# Recognizing a helix-turn-helix protein with an antibody Fv

A surface built from short helices and loops poses a mixed chemical problem. Its hydrocarbon patches favor being covered, while its charged side chains and exposed backbone groups give up their water only at a cost. A binder has to satisfy both within a small area. The target here is an HTH cro/C1-type domain-containing protein from Paenibacillus, and the binder is an antibody Fv. All structures and effects on binding described here come from a prediction model, with no laboratory test behind them.

Target sequence: MTDREQVLLGKRIRDIRKARGYSQEHLAEISGFHYTYIGGLERAQKNVTLANLIKIASALEVGVYDLFEYTRISSTTDKKSSDIEKIMEVLIKLPTRDVKKIKDFVYNMFEDKI

Starting design: VH: QVQLQQSDAELVKPGASVKISCKASGYLAIYFIMHWVKQKPEQGLEWIGYILIFNGYKKYNEKFKGKATLTADKSSSTAYMQLNSLTSEDSAVYFCKMGPVYYWGQGTTLTVSS VL: DIVMTQSQKFMSTSLGNRVSVTCKASQNIGSNLAWFQQKPGQSPKTLIYSASKRMSGVPDRFTGSGSGTDFTLTINNVQSEDLAEYFCQQYYGGTRTFGGGTKLEIK

Here is the predicted structure of the unmutated complex.
Amino acid sequence: MTDREQVLLGKRIRDIRKARGYSQEHLAEISGFHYTYIGGLERAQKNVTLANLIKIASALEVGVYDLFEYTRISSTTDKKSSDIEKIMEVLIKLPTRDVKKIKDFVYNMFEDKI
Amino acid sequence: QVQLQQSDAELVKPGASVKISCKASGYLAIYFIMHWVKQKPEQGLEWIGYILIFNGYKKYNEKFKGKATLTADKSSSTAYMQLNSLTSEDSAVYFCKMGPVYYWGQGTTLTVSS
Amino acid sequence: DIVMTQSQKFMSTSLGNRVSVTCKASQNIGSNLAWFQQKPGQSPKTLIYSASKRMSGVPDRFTGSGSGTDFTLTINNVQSEDLAEYFCQQYYGGTRTFGGGTKLEIK
Repeated sequence: MTDREQVLLGKRIRDIRKARGYSQEHLAEISGFHYTYIGGLERAQKNVTLANLIKIASALEVGVYDLFEYTRISSTTDKKSSDIEKIMEVLIKLPTRDVKKIKDFVYNMFEDKI
Repeated sequence: QVQLQQSDAELVKPGASVKISCKASGYLAIYFIMHWVKQKPEQGLEWIGYILIFNGYKKYNEKFKGKATLTADKSSSTAYMQLNSLTSEDSAVYFCKMGPVYYWGQGTTLTVSS
Repeated sequence: DIVMTQSQKFMSTSLGNRVSVTCKASQNIGSNLAWFQQKPGQSPKTLIYSASKRMSGVPDRFTGSGSGTDFTLTINNVQSEDLAEYFCQQYYGGTRTFGGGTKLEIK
């Protein structure tokens, strides 16, 4: 896990914890840690195992994937990936027949490249 | 995938005690918070408390302190709830469940005969 | 204690209609709310957590909205299998409390 990923994870845990109305001490009690571990994790000073993430997610009553929400948002900063995501958002809103028209157009336009 | 299997229905006399079990199976099941919930006929749901199977940490709803005792057996991945000094007010279906994002047990019906 | 109120105990609708089940908290709970479905003779099933996040495998026609004190579960295009009781639950801080439930009947 990179330093950036640890920072985003720590911020996400802190935000969920505060939203639950929990102190670091209370989260530590529920998750089975010393409160200094929770503080260190939120400040991105700890590497974390999957088992420890499960304990924290369980204590916060979210899925483990919810702890990585800020990481998922950050990963869309790649321009190609961002453009693909924007295209997908449009296609999802269109009727099936219009999605088919777009597919046929794209295939015809770029047939010699694909 | 976590599955929760509760013990069979109980018919008991007032003043007795009963112990209800909830066996958790699945990947890393002992690390999830196990909640206990009471449902009376024609009434709502009440949270009794929770326990973490892996270390025995527990918290009770104040209303159920002295009525309910939560324990766990880590080696069998089983949580237990003992209900003491039973009255007709304790007749209910009791559920175990893992957090808001996970599964409920099938329920254990307790009938306290008057 | 945080009291959760579901003002409608019973609701009746027709197939294909849209219904809204409401839940009100006695204090600000942010988005710390879950919605459960309980079919007759069955255990509850979690539909929505964090007020608006749908559980995996729950149809898109179920949506949750609201924050603070006022919350809504909306069921679009009601199907026959949606015949159930619907409960809200708060999980702000150290306590958990449930709404009284709303029974949905389909004509």

Residues are numbered sequentially along each chain, without an antibody numbering scheme. Each variant is made from the running best, initially the starting design, and compared with it.

## The two CDR3 loops

Heavy-chain V101S replaces a valine that rests against target Val62. Set against the running best, the variant is indistinguishable in predicted binding, and it is not kept. The serine only grazes target Glu61, so the small hydrophobic contact with Val62 appears dispensable.

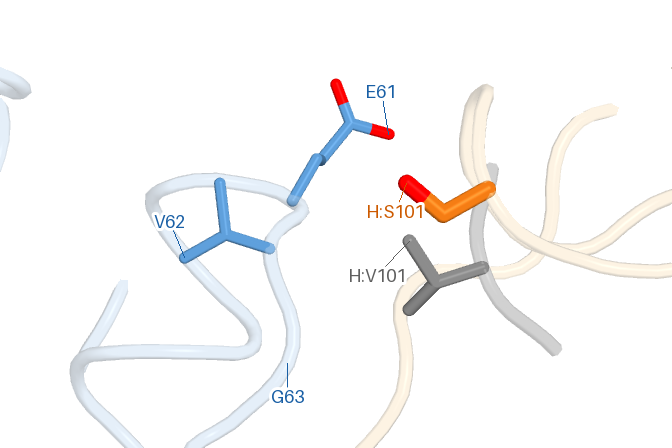
Heavy-chain V101S beside target Glu61, Val62 and Gly63, with the old side chain in gray, the new one in orange and target residues in blue. Throughout, dashed lines are the polar contacts of just the one model drawn; the discussion ignores those that don't recur across predictions.

Light-chain Y91R replaces a tyrosine that lies against target Arg20. This variant is predicted to bind less tightly and is dropped. No reliable binding arrangement emerges for it. An aromatic ring is a good partner for arginine, whereas a second positive charge probably repels it.

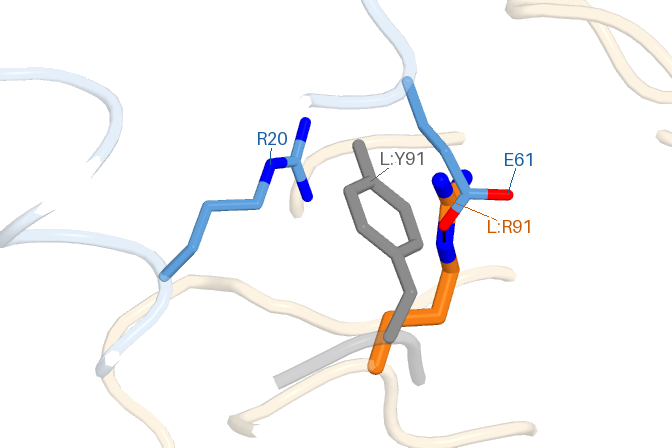
Light-chain Y91R with target Arg20 and Glu61.

Heavy-chain G99F puts a ring where glycine only brushes target Glu61. The modelled binder is no more or less sticky, so glycine stays. Phe99 lies against Glu61, and neighboring heavy-chain Pro100 gains contact with target Gly63. There seems to be room for a large neutral group, but little reward for supplying one.

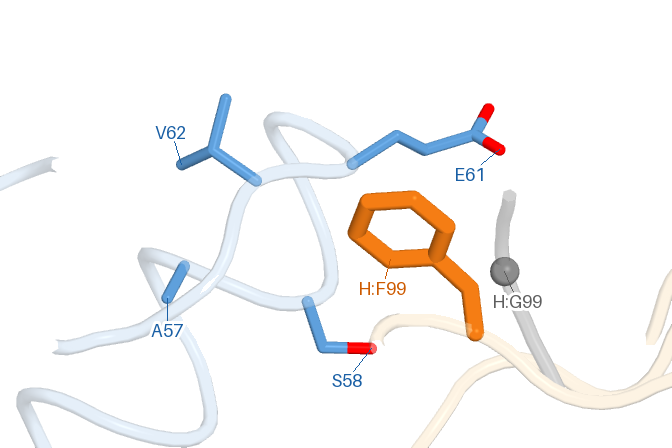
Heavy-chain G99F with target Ala57, Ser58, Glu61 and Val62.

## Aromatic residues around the interface

Heavy-chain N55F and G99H together replace residues that lightly touch target Gly32 and Glu61, respectively. The pair seems to hurt predicted binding and is discarded. The complex is too uncertain to assign new contacts. Either added ring could be responsible, although the tolerance of Phe99 argues against bulk alone at position 99.

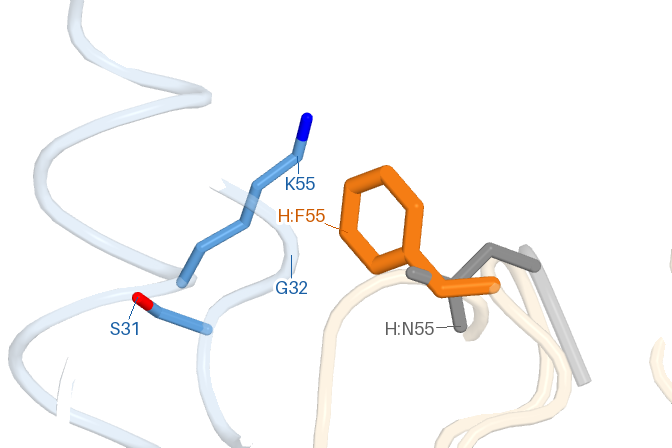
Heavy-chain N55F with target Ser31, Gly32 and Lys55.

Heavy-chain Y57N and light-chain Y92N remove two tyrosines, the first lying on target Glu29 and Ile30, the second on target Arg20 and Gly21. The predicted grip is looser than before, and both tyrosines stay. No dependable placement is found. Asparagine probably cannot replace the broad packing face of a ring, though the two losses cannot be separated.

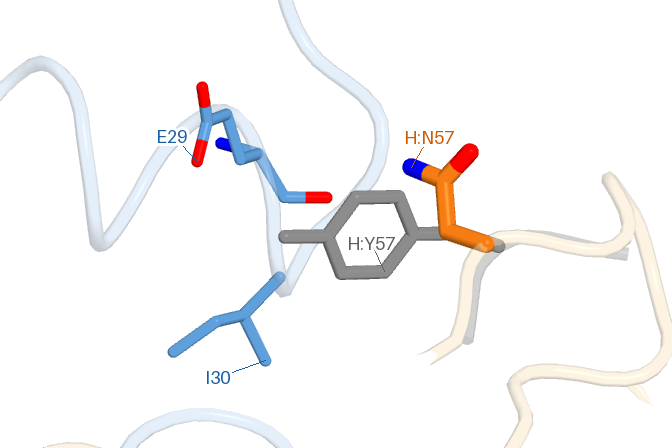
Heavy-chain Y57N with target Glu29 and Ile30.

Heavy-chain Y27F and Y102V alter one tyrosine without a steady target contact and another that skims target Val62 and Val64. Computed binding worsens, and the pair is set aside. The variant has no well-defined docking position, and the slight original contacts do not explain the loss. One or both tyrosines may help support the loops.

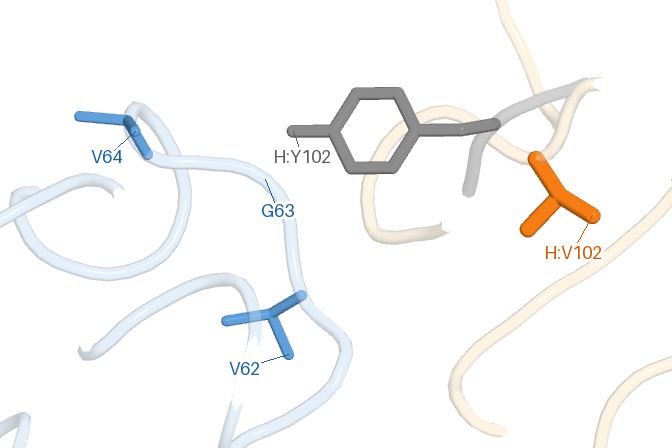
Heavy-chain Y102V with target Val62, Gly63 and Val64.

## The region of target Tyr22 and Ile30

Light-chain G94S adds a small polar side chain where glycine grazes target Tyr22. Predicted binding is superior, and this variant becomes the running best. Ser94 itself only brushes Tyr22 and target His26, but contacts shift elsewhere. Heavy-chain Asn55 gains a hydrogen bond to the backbone of target Ile30. Heavy-chain Ile33 loses its backbone hydrogen bond to target Ser58 and its packing on Ala59, while light-chain Lys53 loses its salt bridge to target Asp66. Serine may restrict the flexible loop and so favor a slightly different seating of the Fv.

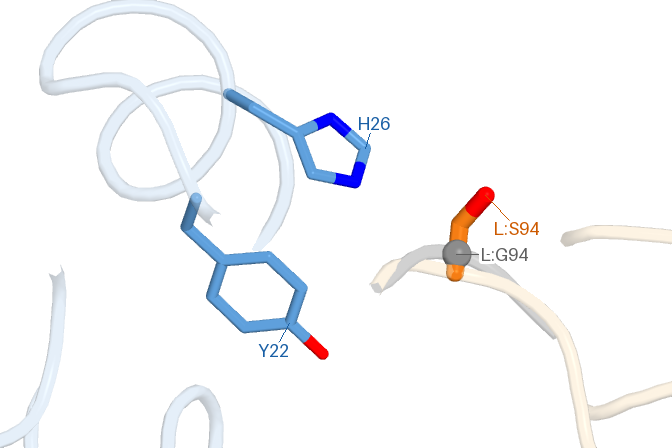
Light-chain G94S with target Tyr22 and His26.

Heavy-chain L52I and N55D change a leucine that skims target Ile30 and Ser58, along with the asparagine now bonded to the Ile30 backbone. The variant is expected to bind far less tightly and is not kept. Its position on the target is unresolved. Asparagine can donate a hydrogen bond to a backbone carbonyl and charged aspartate cannot, which offers one explanation, but the altered branching at position 52 may also contribute.

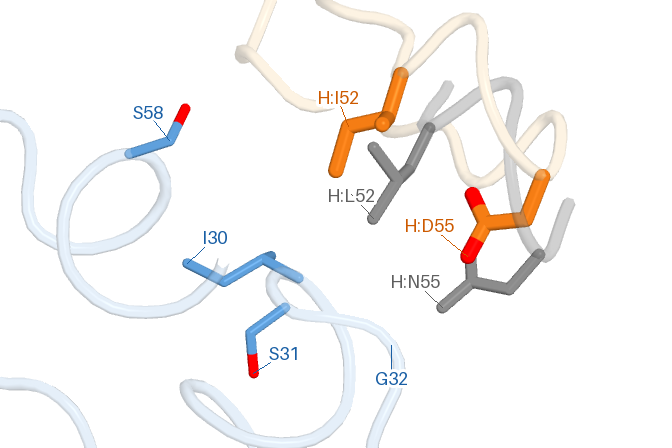
Heavy-chain N55D and L52I with target Ile30, Ser31, Gly32 and Ser58.

## The heavy chain around target Glu61

Heavy-chain I33L exchanges an isoleucine, which now packs against target Glu61, for its isomer. The modelled binder becomes far less sticky, so isoleucine stays. Leu33 still meets Glu61 and forms a backbone hydrogen bond to target Ser58, and heavy-chain Phe32 gains packing on target Ile54. However, the bond from heavy-chain Asn55 to the Ile30 backbone disappears. Moving the branch point outward may shift the loops unfavorably, despite the added contacts.

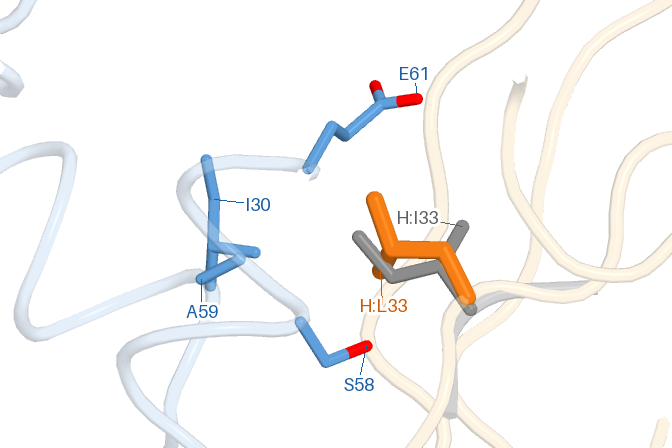
Heavy-chain I33L with target Ile30, Ser58, Ala59 and Glu61.

Heavy-chain G99E replaces the glycine at the edge of target Glu61. It seems to hurt predicted binding severely and is discarded. No trustworthy complex is obtained. Because neutral phenylalanine is tolerated here in the starting design, repulsion between two carboxylates is a likelier cause than size.

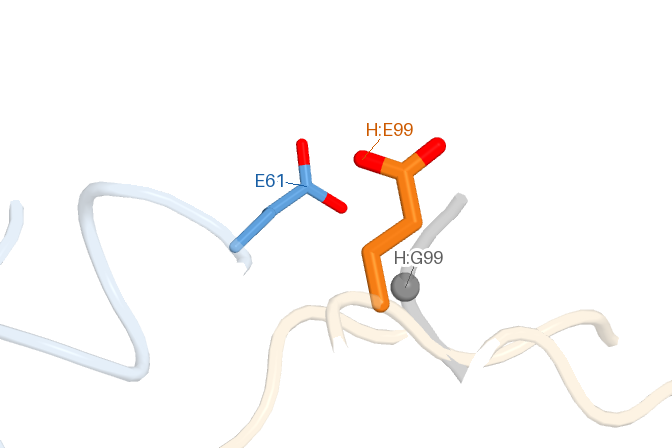
Heavy-chain G99E with target Glu61.

Heavy-chain M34I changes a methionine that has no steady target contact. The predicted grip is tighter than before, and the substitution joins G94S in the running best. Ile34 makes no steady contact either, so the interface does not explain the gain. This position usually faces the antibody core, where a less flexible side chain might steady the adjacent heavy-chain Ile33 and His35.

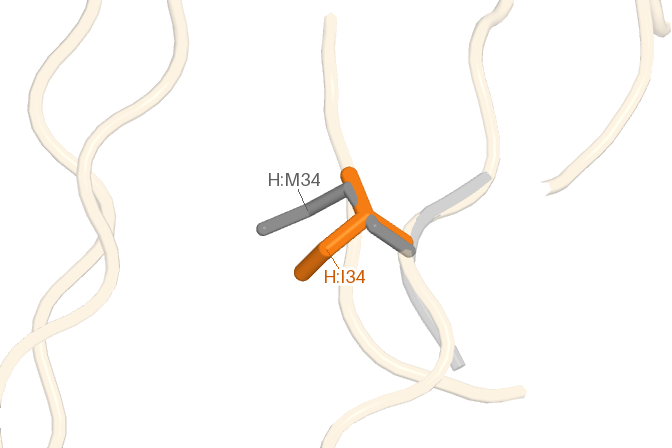
Heavy-chain M34I, with no target residue close enough to be drawn.

Heavy-chain Y50F removes the hydroxyl from a tyrosine that just reaches target Ile30. Computed binding worsens, and tyrosine is retained. Phe50 has no steady target contact, although light-chain Gly93 gains a backbone hydrogen bond to target Tyr22. The hydroxyl may provide useful reach or help organize neighboring binder residues.

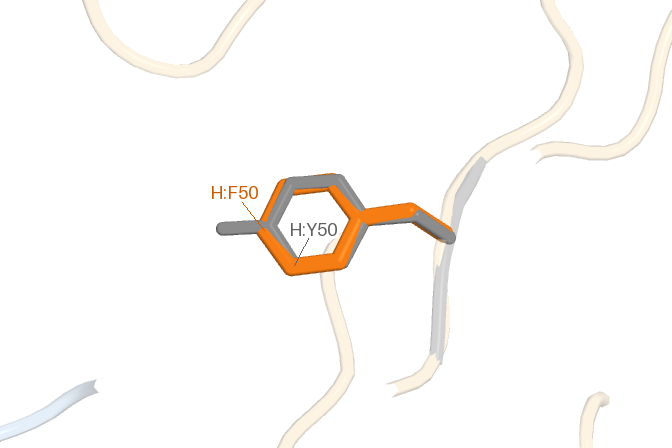
Heavy-chain Y50F, with no target residue close enough to be drawn.

Heavy-chain G99E is next made in the design carrying M34I, where glycine still grazes target Glu61. Against this running best, its predicted binding is far inferior, and it is dropped. Again no reliable arrangement emerges, consistent with a charge conflict that the change at position 34 does not relieve.

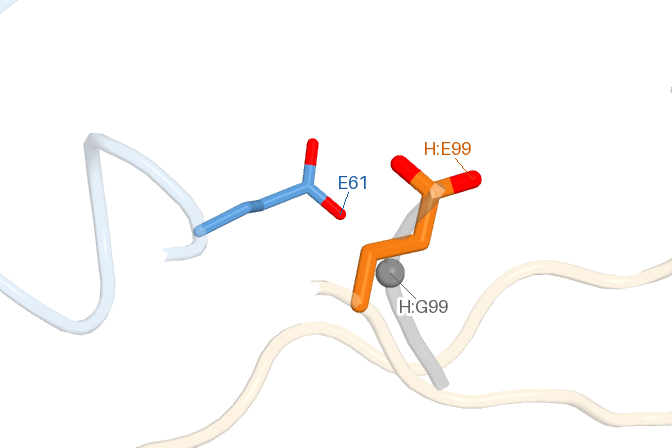
Heavy-chain G99E with target Glu61.

Heavy-chain F32A and I33V shrink a phenylalanine that now lacks steady target contact and the isoleucine that lies on target Glu61. The variant is predicted to bind more tightly and becomes the running best. Ala32 has no steady contact, Val33 keeps the Glu61 packing, and heavy-chain Leu52 now settles against target Ile30. Less bulk may allow a closer approach, and valine preserves the branching next to the backbone that leucine lacks. Neither substitution can be credited alone.

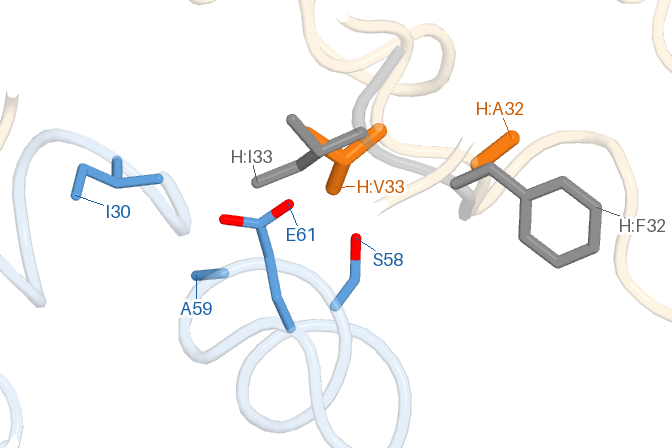
Heavy-chain I33V and F32A with target Ile30, Ser58, Ala59 and Glu61.

## Polar contacts along the target helices

Light-chain G30N places an amide where glycine has no steady target contact. The modelled binder is about as sticky as before, and glycine stays. Asn30 does form a hydrogen bond to the backbone of target Ala19. That bond may merely replace one to water, leaving little net benefit.

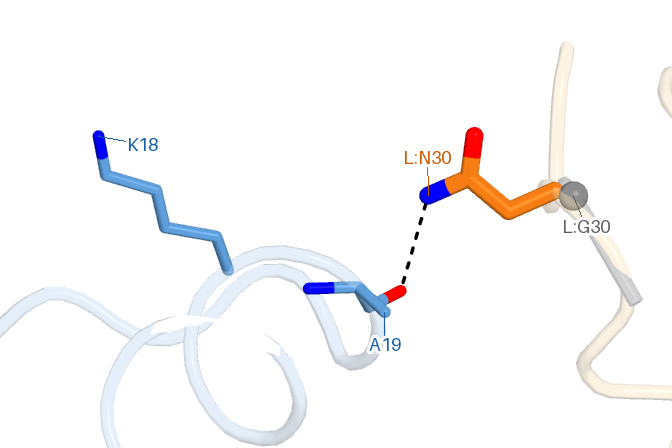
Light-chain G30N with target Lys18 and Ala19.

Heavy-chain Y31L and N55T alter two well-engaged residues. Tyr31 packs on target Ile54 and Lys55 and makes a backbone hydrogen bond to Ser58, while Asn55 bonds to the target Ile30 backbone. The pair seems to hurt predicted binding greatly and is not kept. No convincing complex remains. Leucine offers less packing surface and threonine has a shorter polar reach, so either could account for the loss.

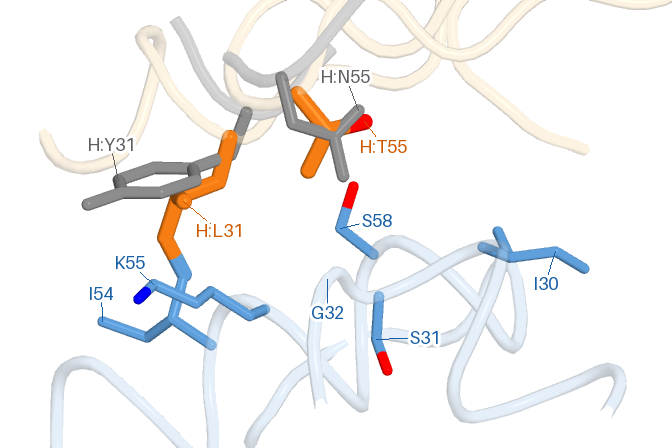
Heavy-chain Y31L and N55T with target Ile30, Ser31, Gly32, Ile54, Lys55 and Ser58.

## The interface as a whole

The overall best design carries light-chain G94S and heavy-chain M34I, F32A and I33V. It is predicted to bind far better than the starting design, with a confidently modelled interface.

Final design: VH: QVQLQQSDAELVKPGASVKISCKASGYLAIYAVIHWVKQKPEQGLEWIGYILIFNGYKKYNEKFKGKATLTADKSSSTAYMQLNSLTSEDSAVYFCKMGPVYYWGQGTTLTVSS VL: DIVMTQSQKFMSTSLGNRVSVTCKASQNIGSNLAWFQQKPGQSPKTLIYSASKRMSGVPDRFTGSGSGTDFTLTINNVQSEDLAEYFCQQYYGSTRTFGGGTKLEIK

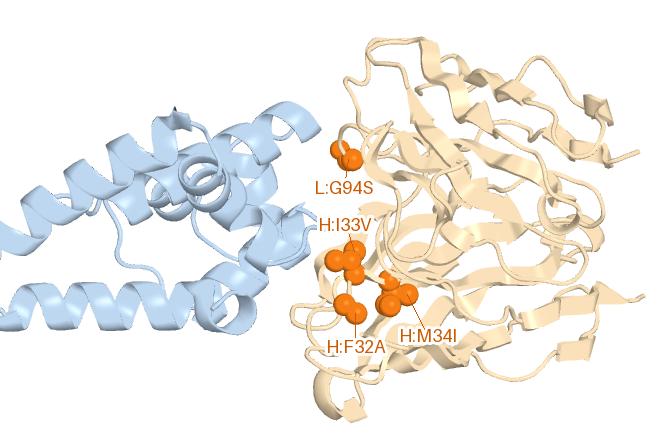
The final complex, with the target in pale blue, the binder in pale orange and side chains that differ from the start as orange spheres.

Around target Arg20, the predictions favor the aromatic light-chain Tyr91 and Tyr92, supported by hydrogen bonds from light-chain Asn32 and the Gly93 backbone. Target Glu61 is met by a salt bridge from light-chain Arg96, a hydrogen bond from heavy-chain His35 and packing from heavy-chain Val33. Target Ile30 takes packing from heavy-chain Leu52 and Tyr57, with Asn55 as a neutral partner for its backbone. Target Ile54 and Lys55 are covered by heavy-chain Leu28, Tyr31 and Phe54. Several of these roles rest on modelled contacts or paired substitutions alone.

The predictions disfavor a positive charge at light-chain position 91 and, at heavy-chain positions, a negative charge at 99, leucine at 33 and loss of the hydroxyl at 50. Every variant that replaces heavy-chain Asn55 also fares worse, though always alongside another substitution. Extra contacts alone bring no assured gain. What the predictions favor is keeping the aromatic and polar contacts intact while using compact side chains in and behind the loops: light-chain Ser94, heavy-chain Ile34, and heavy-chain Ala32 together with Val33.